Substitutions in a nanobody directed at an HMA domain

The target was a heavy-metal-associated (HMA) domain-containing protein from a Nitrospinota bacterium, and the binder was a nanobody. Nothing was measured experimentally: all structures and binding effects were computational predictions.

Target sequence: MAQTTIHIDGMTCGHCANWVSEALKKLDGVTSVSVSVGEKNALVEHDEEKVTEEMMVSAVEQAGYSVKSFE

Starting nanobody: QVQLQESGGGVVGPGGSLRLACAFSGRTVRLIFMAWFRQTPGEERDFVAAINWRLGFTSYGDFVEGRFTITRDNAKNTVNLQMNFLKPEDTADYYCAAHVRDDSGEYYDYWGQGTQVTVSS

Folding the sequences together gives this model.
Amino acid sequence: MAQTTIHIDGMTCGHCANWVSEALKKLDGVTSVSVSVGEKNALVEHDEEKVTEEMMVSAVEQAGYSVKSFE
Amino acid sequence: QVQLQESGGGVVGPGGSLRLACAFSGRTVRLIFMAWFRQTPGEERDFVAAINWRLGFTSYGDFVEGRFTITRDNAKNTVNLQMNFLKPEDTADYYCAAHVRDDSGEYYDYWGQGTQVTVSS
């Protein structure tokens, strides 16, 4: 299990954060997601073998927001 | 140029139903989500409902309590708000809003003109 922090641009409200969370949770191998509008990030716990950074970028981008970086 | 056109407001008795619609038009922008807000005179706009355009996820204000349903028609760029079991306190101007991202990656909010919903007691 790994923990990844994703820095996200464009989340302006709680609905935005919730939808990013829902998109990330749909990835097979994600066990928890915590999204913060104030911190402009998502904290994702996941299986490293199932969930790649590319998959997480795609999920955030499909919700309509931009990934700026990873920690 | 982004434009929003609401329709479907009107007068209804308590417990009645209305269906609002909002058509979005815009070029060179990506529609991120559409939403409904409402406002009574002298108050700030209250969040009613939103729907993520690509993914279809929804969110509702607490006062909705399962009475309203937001849906989208991607082909027509239209959102609908089905309002059931209407109460006098639902009386307000209802505004459609769109959150978009332009070609440069900037985000903007656009608002419609509003449509009045009146629930007479």

The site on the target had a helical part, running from H15 and C16 past W19 to K26 and including E61 to A63. Beside it lay the loop residues G10, T12, C13, G64 and Y65, and the strand residues D9 and S66.

Each round made substitutions in the best nanobody so far, called the parent, and was compared with it. Nanobody residues are numbered sequentially, not by an antibody scheme.

Round 1. I32A shortened a CDR1 side chain that lay against target G64 and Y65. Introduced into the binder, it gave a predicted affinity that was essentially conserved, and the parent was kept. A32 only grazed target A63 and G64, but binder F33 reached target C16, and binder H99 engaged target G10 and T12. These gains may have offset the loss.

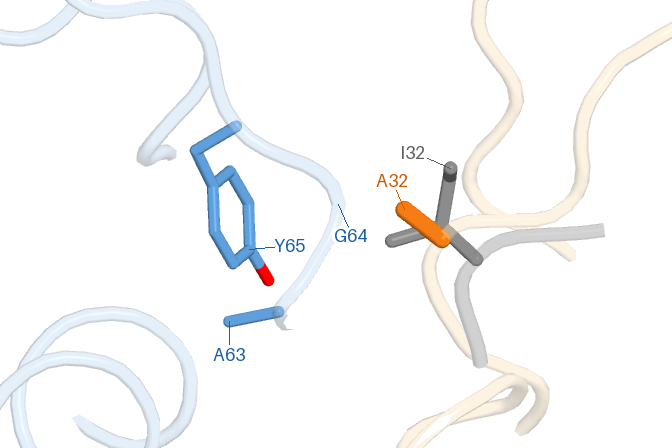
I32A beside target A63, G64 and Y65, with the old side chain gray, the new one orange and target residues blue. Here and below, any dashes link polar atoms that lie close in one sampled model; the text goes by what most predictions agree on, which may be fewer bonds.

Round 2. N52L/Y107W changed CDR2 and CDR3 together. N52 had touched target W19 and hydrogen-bonded to the A63 backbone, while Y107 had touched target G10 and Y65 and bonded to the G64 backbone. Following these substitutions, the binder was predicted to bind less tightly, so the parent stayed. The complex could not be modelled reliably, which left the cause open.

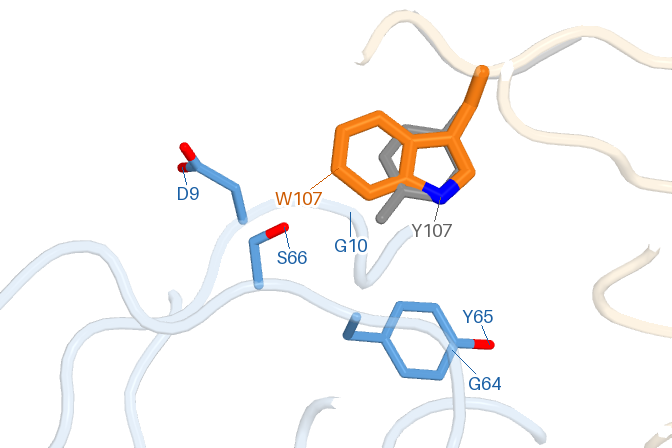
Y107W with target D9, G10, G64, Y65 and S66.

Round 3. N52D put a carboxylate in place of the amide that met target W19 and the A63 backbone. By the prediction, it probably impaired binding severely, and it was dropped. No dependable binding geometry emerged. Aspartate is almost the same shape as asparagine, so the likely problem was burying a negative charge beside an indole ring and a backbone carbonyl.

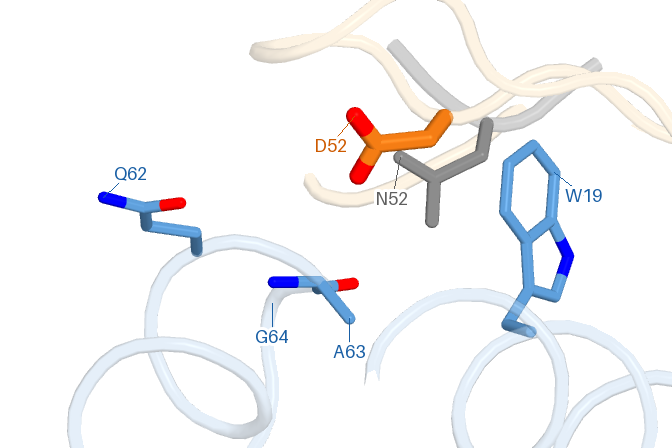
N52D with target W19, Q62, A63 and G64.

Round 4. F33I replaced the CDR1 ring that rested against target W19. What came of introducing it was a steep decline in predicted binding, and F33 was retained. The nanobody's placement became uncertain. Isoleucine is also hydrophobic, so the result suggested a need for the reach or flat face of phenylalanine.

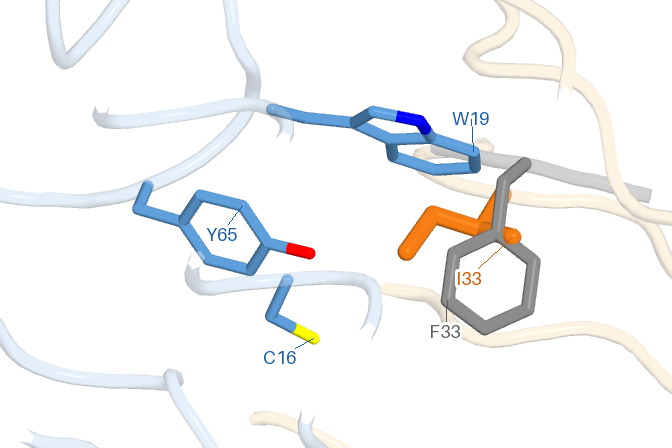
F33I with target C16, W19 and Y65.

Round 5. F33I/N52D combined those two substitutions, both at residues touching target W19. The sequence containing them was predicted to bind far more loosely and was discarded. Again there was no trustworthy model of the complex, and neither substitution appeared to compensate for the other.

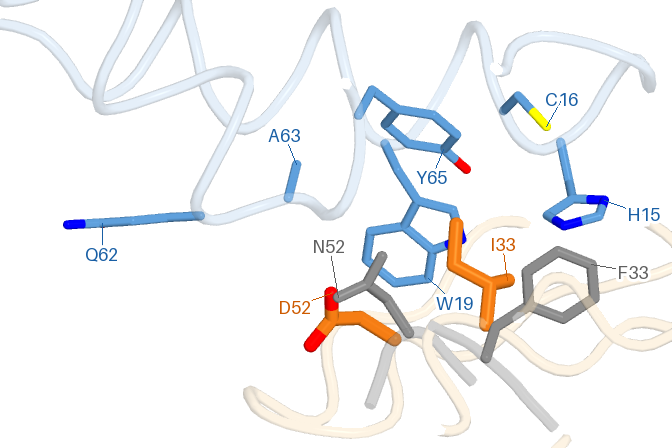
F33I/N52D with target H15, C16, W19, Q62, A63 and Y65.

Round 6. I32F/L55I/F57V altered three hydrophobic residues. On the target, I32 had touched G64 and Y65, L55 had touched Q62 and A63, and F57 had spanned W19, E22, A23 and K26. For the binder in complex with the target, this was predicted to be a strongly affinity-reducing change, and the parent stood. The binding arrangement was unresolved. Valine could hardly cover the same stretch of helix as phenylalanine, but the three effects could not be separated.

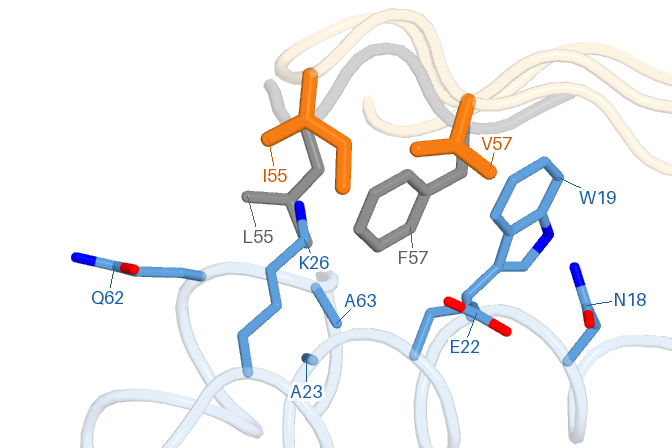
F57V and L55I with target N18, W19, E22, A23, K26, Q62 and A63.

Round 7. F57W enlarged the CDR2 ring lying across target W19, E22, A23 and K26. Introduced alone, it gave an improved predicted affinity and made the new parent. W57 met the same residues, and its broader indole probably covered them more fully, including the aliphatic stems of E22 and K26. Elsewhere, binder F33 reached target C16, binder H99 bonded to the target G10 backbone and touched T12, and binder R30 lost its bond to the target E61 backbone.

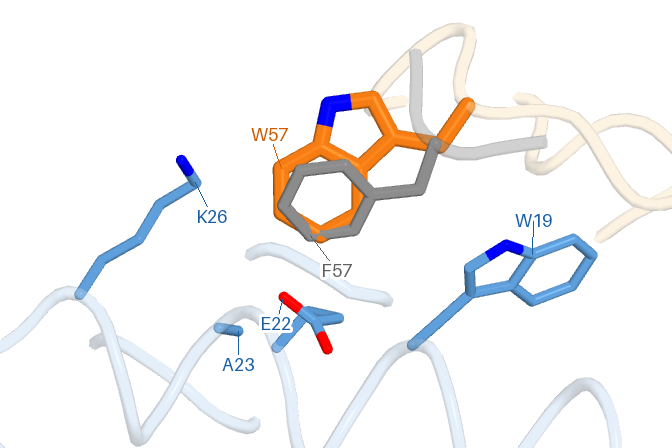
F57W with target W19, E22, A23 and K26.

Round 8. N52L/Y107W was tried again, now alongside W57. N52 still met target W19 and A63, while Y107 touched target D9 and G10 and hydrogen-bonded to G64 and S66. Following the pair, the binder was expected to bind more tightly, and both were carried forward. L52 made nonpolar contact with target W19 and A63. W107 bonded to target D9 and lay against D9, G10 and Y65, while binder R101 lost its bond to target S66. Better hydrophobic packing may have outweighed the lost bonds, though neither substitution could be credited alone. Only W57 distinguished this from round 2, so the pair's value apparently depended on its background.

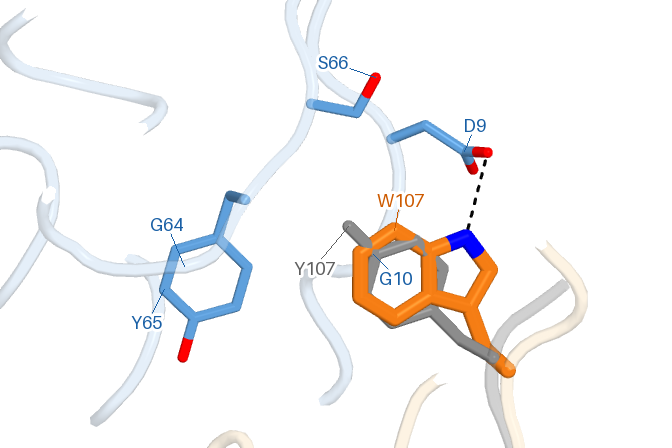
Y107W with target D9, G10, G64, Y65 and S66.

Round 9. R30K/L55Y changed an arginine that only brushed target G64 and a leucine set against target Q62 and A63. The pair probably impaired binding greatly, as computed, and was not kept. No reliable complex was obtained. Since lysine preserved the charge, crowding by the tyrosine was a plausible but untested explanation.

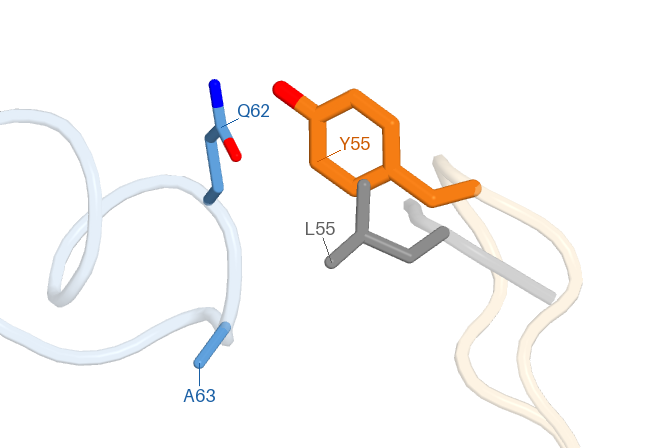
L55Y with target Q62 and A63.

Round 10. H99Y replaced a CDR3 histidine that bonded to the target G10 backbone and touched T12. Introducing it brought no real shift in predicted binding, so the parent kept H99. Y99 preserved both interactions and added packing against target G10, while binder F33 lost target C16. The larger ring seemed to trade one contact for another.

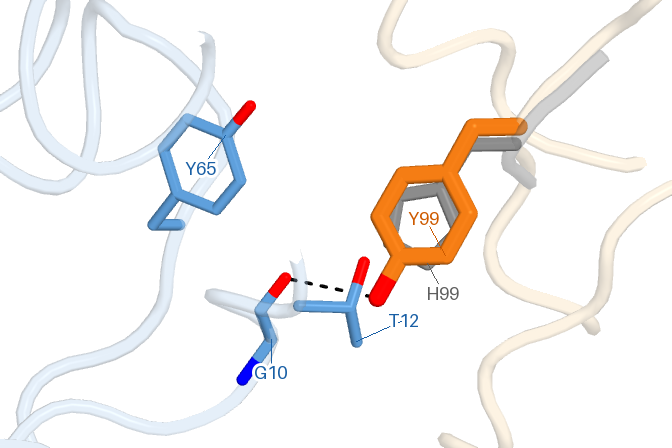
H99Y with target G10, T12 and Y65.

Round 11. L52M/H99L changed the leucine against target W19 and A63 and the histidine at target G10 and T12. The sequence containing both was predicted to bind much more loosely and was set aside. Its position on the target was poorly defined. Unlike histidine or tyrosine, leucine has no side-chain group to bond with the G10 backbone, although the more flexible methionine could also have been responsible.

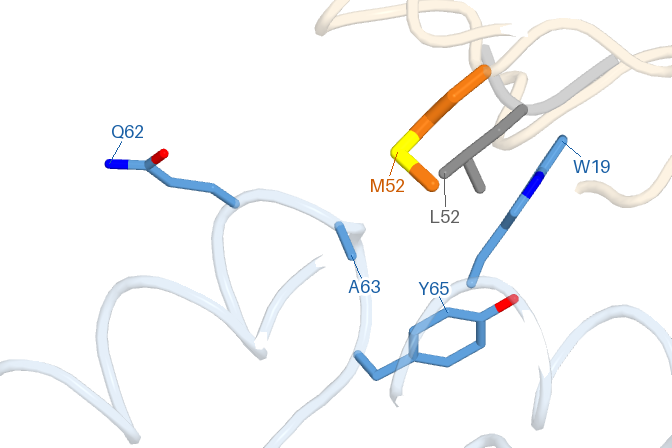
L52M with target W19, Q62, A63 and Y65.

Round 12. R30Y/R101L removed two arginines that made only glancing contact with target G64 and S66, respectively. For the modelled complex, this was a sharply affinity-reducing change, and both arginines stayed. Neither new residue held a persistent contact. The contacts did not explain so large an effect, but the positive charges may have mattered near target D9 and E61.

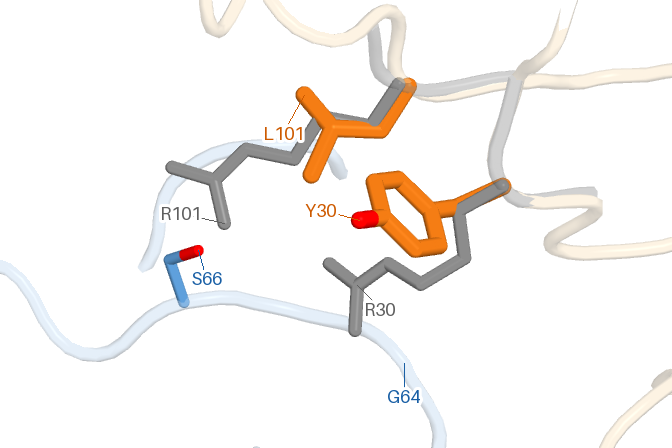
R30Y/R101L with target G64 and S66.

Round 13. I32H/R54G replaced the isoleucine at target G64 and Y65 and the arginine against target Q62. Introduced together, they gave a badly compromised predicted affinity and were rejected. H32 kept its neighbors and bonded to the target A63 backbone, but G54 made no lasting contact. CDR2 appeared to shift: binder T58 and S59 gained hydrogen bonds, L55 lost target A63, and W57 exchanged target E22 and K26 for A63. The new bonds probably could not repay the disturbed packing.

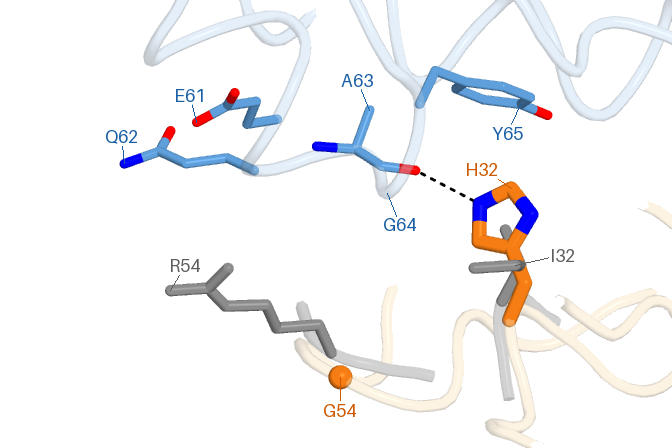
I32H/R54G with target E61, Q62, A63, G64 and Y65.

Round 14. I32V/S59Q trimmed the residue at target G64 and Y65 and lengthened a serine that touched and hydrogen-bonded to target H15. Following these substitutions, the binder was predicted to bind more tightly, and it became the parent. V32 kept the same contacts, and binder W107 gained target S66. Q59 bonded to target N18 and the H15 backbone while lying against H15 and W19. Glutamine's longer reach offered a likely explanation, though it was not tested separately.

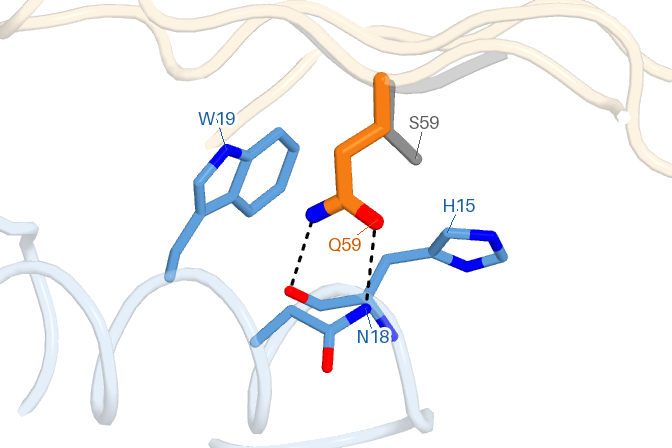
S59Q with target H15, N18 and W19.

Round 15. I51K/H99Y changed a CDR2 isoleucine that scarcely met target W19, together with the histidine at target G10 and T12. According to the prediction, the pair probably impaired binding, and the parent was unchanged. K51 stayed marginal, while Y99 bonded to target T12 and the G10 backbone and reached C16. Binder R101 regained target S66, but binder V32, F33 and W107 lost target G64, C16 and S66, respectively. Round 10 made lysine the likelier cause.

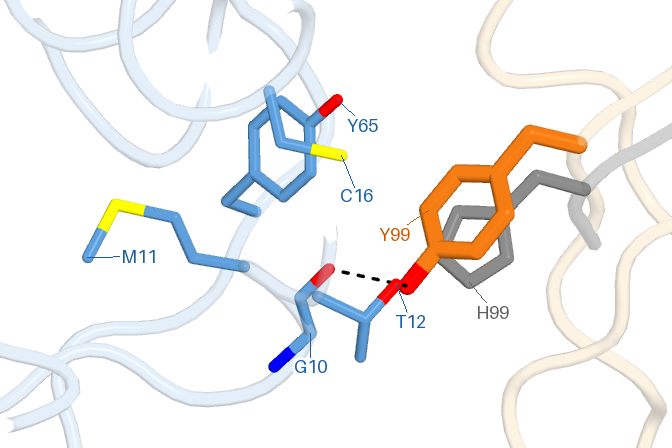
H99Y with target G10, M11, T12, C16 and Y65.

Round 16. I51K alone tested that lightly contacting position near target W19. Introducing it produced a decline in predicted binding, so I51 remained. K51 hardly reached the target either, yet binder F33 again lost target C16 and binder W107 lost target S66. Position 51 usually faces a nanobody's core, so a charge there may have unsettled the binding loops.

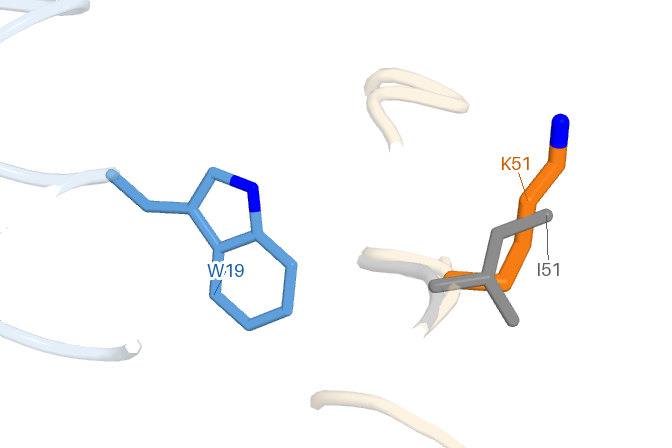
I51K with target W19.

Round 17. V32L/F33Y/L52V changed three neighbors at the interface. On the target, V32 had touched G64 and Y65, F33 had touched C16 and W19, and L52 had touched W19 and A63. The sequence containing all three was computed to bind far more loosely and was abandoned. No convincing complex formed. An added hydroxyl and a shortened side chain may have spoiled the fit around target W19, but no single substitution could be blamed.

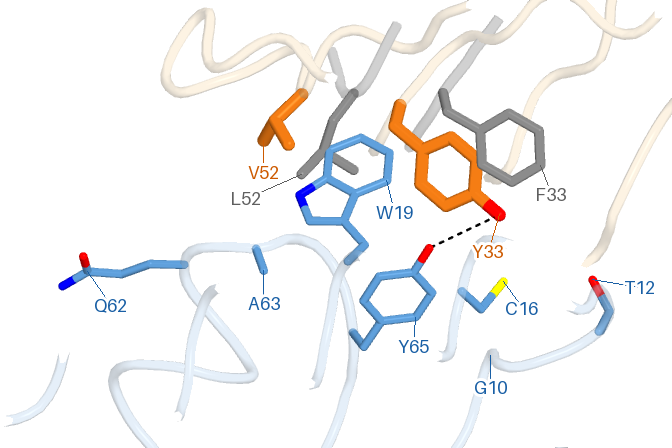
F33Y and L52V with target G10, T12, C16, W19, Q62, A63 and Y65.

Round 18. H99Y/S104G/D109F changed three CDR3 residues. H99 had engaged target G10 and T12, S104 had no regular partner, and D109 had just skimmed target T12. For the complex, this was predicted to be an affinity-enhancing change, and all three were carried forward. Y99 bonded to target T12 and the G10 backbone and packed against T12 and C16. Binder R101 formed a salt bridge with target D9, binder F33 moved from target C16 to C13, and binder W107 lost target S66. G104 and F109 made no sustained contact. Since H99Y alone had been neutral in an earlier parent, they may have helped indirectly, through loop shape or removal of a negative charge.

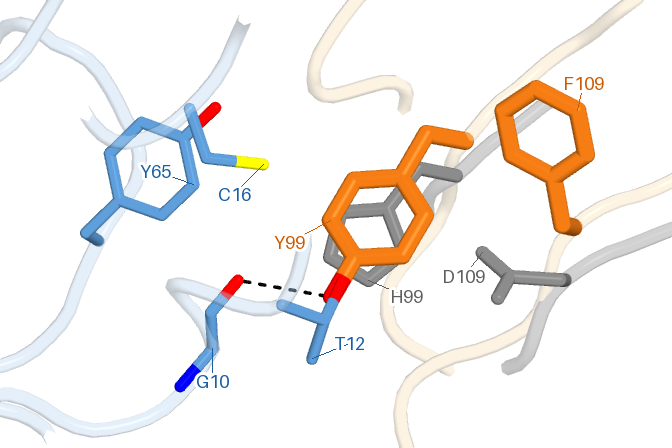
H99Y and D109F with target G10, T12, C16 and Y65.

Round 19. L55I/W57M/Y99H changed the leucine at target Q62 and A63, the tryptophan across target W19, E22, A23 and K26, and the tyrosine at target G10, T12 and C16. Introduced into the binder, they gave a severely compromised predicted affinity, and the parent stood. On the target, I55 only grazed Q62, M57 kept just W19 and K26, and H99 bonded to T12 and touched Y65. Binder R30 and Q59 lost bonds to the target backbone, and binder R54 lost target Q62. Reduced CDR2 coverage of the helices was the likely cause, though the effects were not isolated.

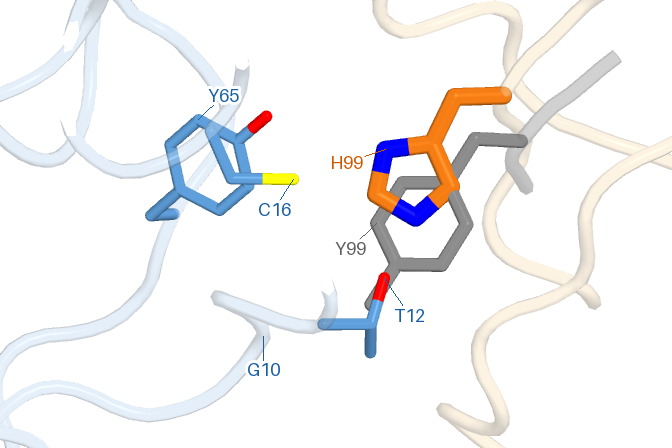
Y99H with target G10, T12, C16 and Y65.

The best design overall was that of round 18, carrying I32V/N52L/F57W/S59Q/H99Y/S104G/Y107W/D109F. It was predicted to bind far better than the starting nanobody, with a confidently modelled interface.

Final nanobody: QVQLQESGGGVVGPGGSLRLACAFSGRTVRLVFMAWFRQTPGEERDFVAAILWRLGWTQYGDFVEGRFTITRDNAKNTVNLQMNFLKPEDTADYYCAAYVRDDGGEWYFYWGQGTQVTVSS

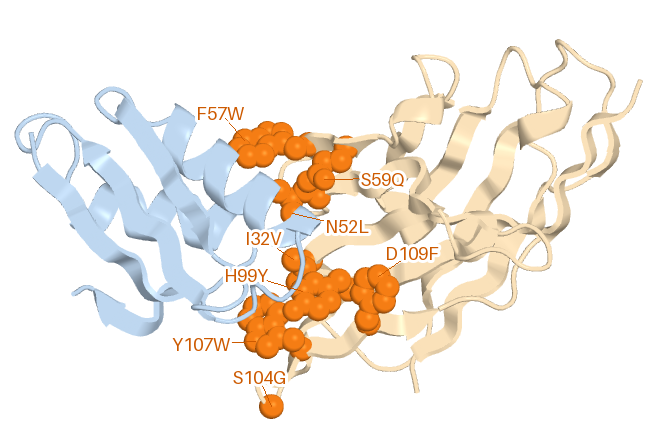
The final complex, with the target pale blue, the binder pale orange and side chains that differ from the start as orange spheres.

The predictions favored a binder that enclosed target W19 in hydrophobic side chains: F33, A50, L52 and a broad aromatic at 57, where tryptophan surpassed phenylalanine. L52 was favored together with W107, and only once W57 was present. Around this core, binder R54 and L55 covered target Q62, V32 offered a modest aliphatic group to target G64 and Y65, and F47 and the long polar Q59 met target H15. At the loop and strand edge, the predictions favored rings able to donate hydrogen bonds, histidine or tyrosine at 99 and tryptophan at 107, with binder R101 paired to target D9.

The predictions argued against aspartate at 52, lysine at 51 and isoleucine at 33, each tested alone. Less certainly, because these came in combinations, they disfavored shrinking 57, reshaping L55 and removing the arginines at 30, 54 and 101.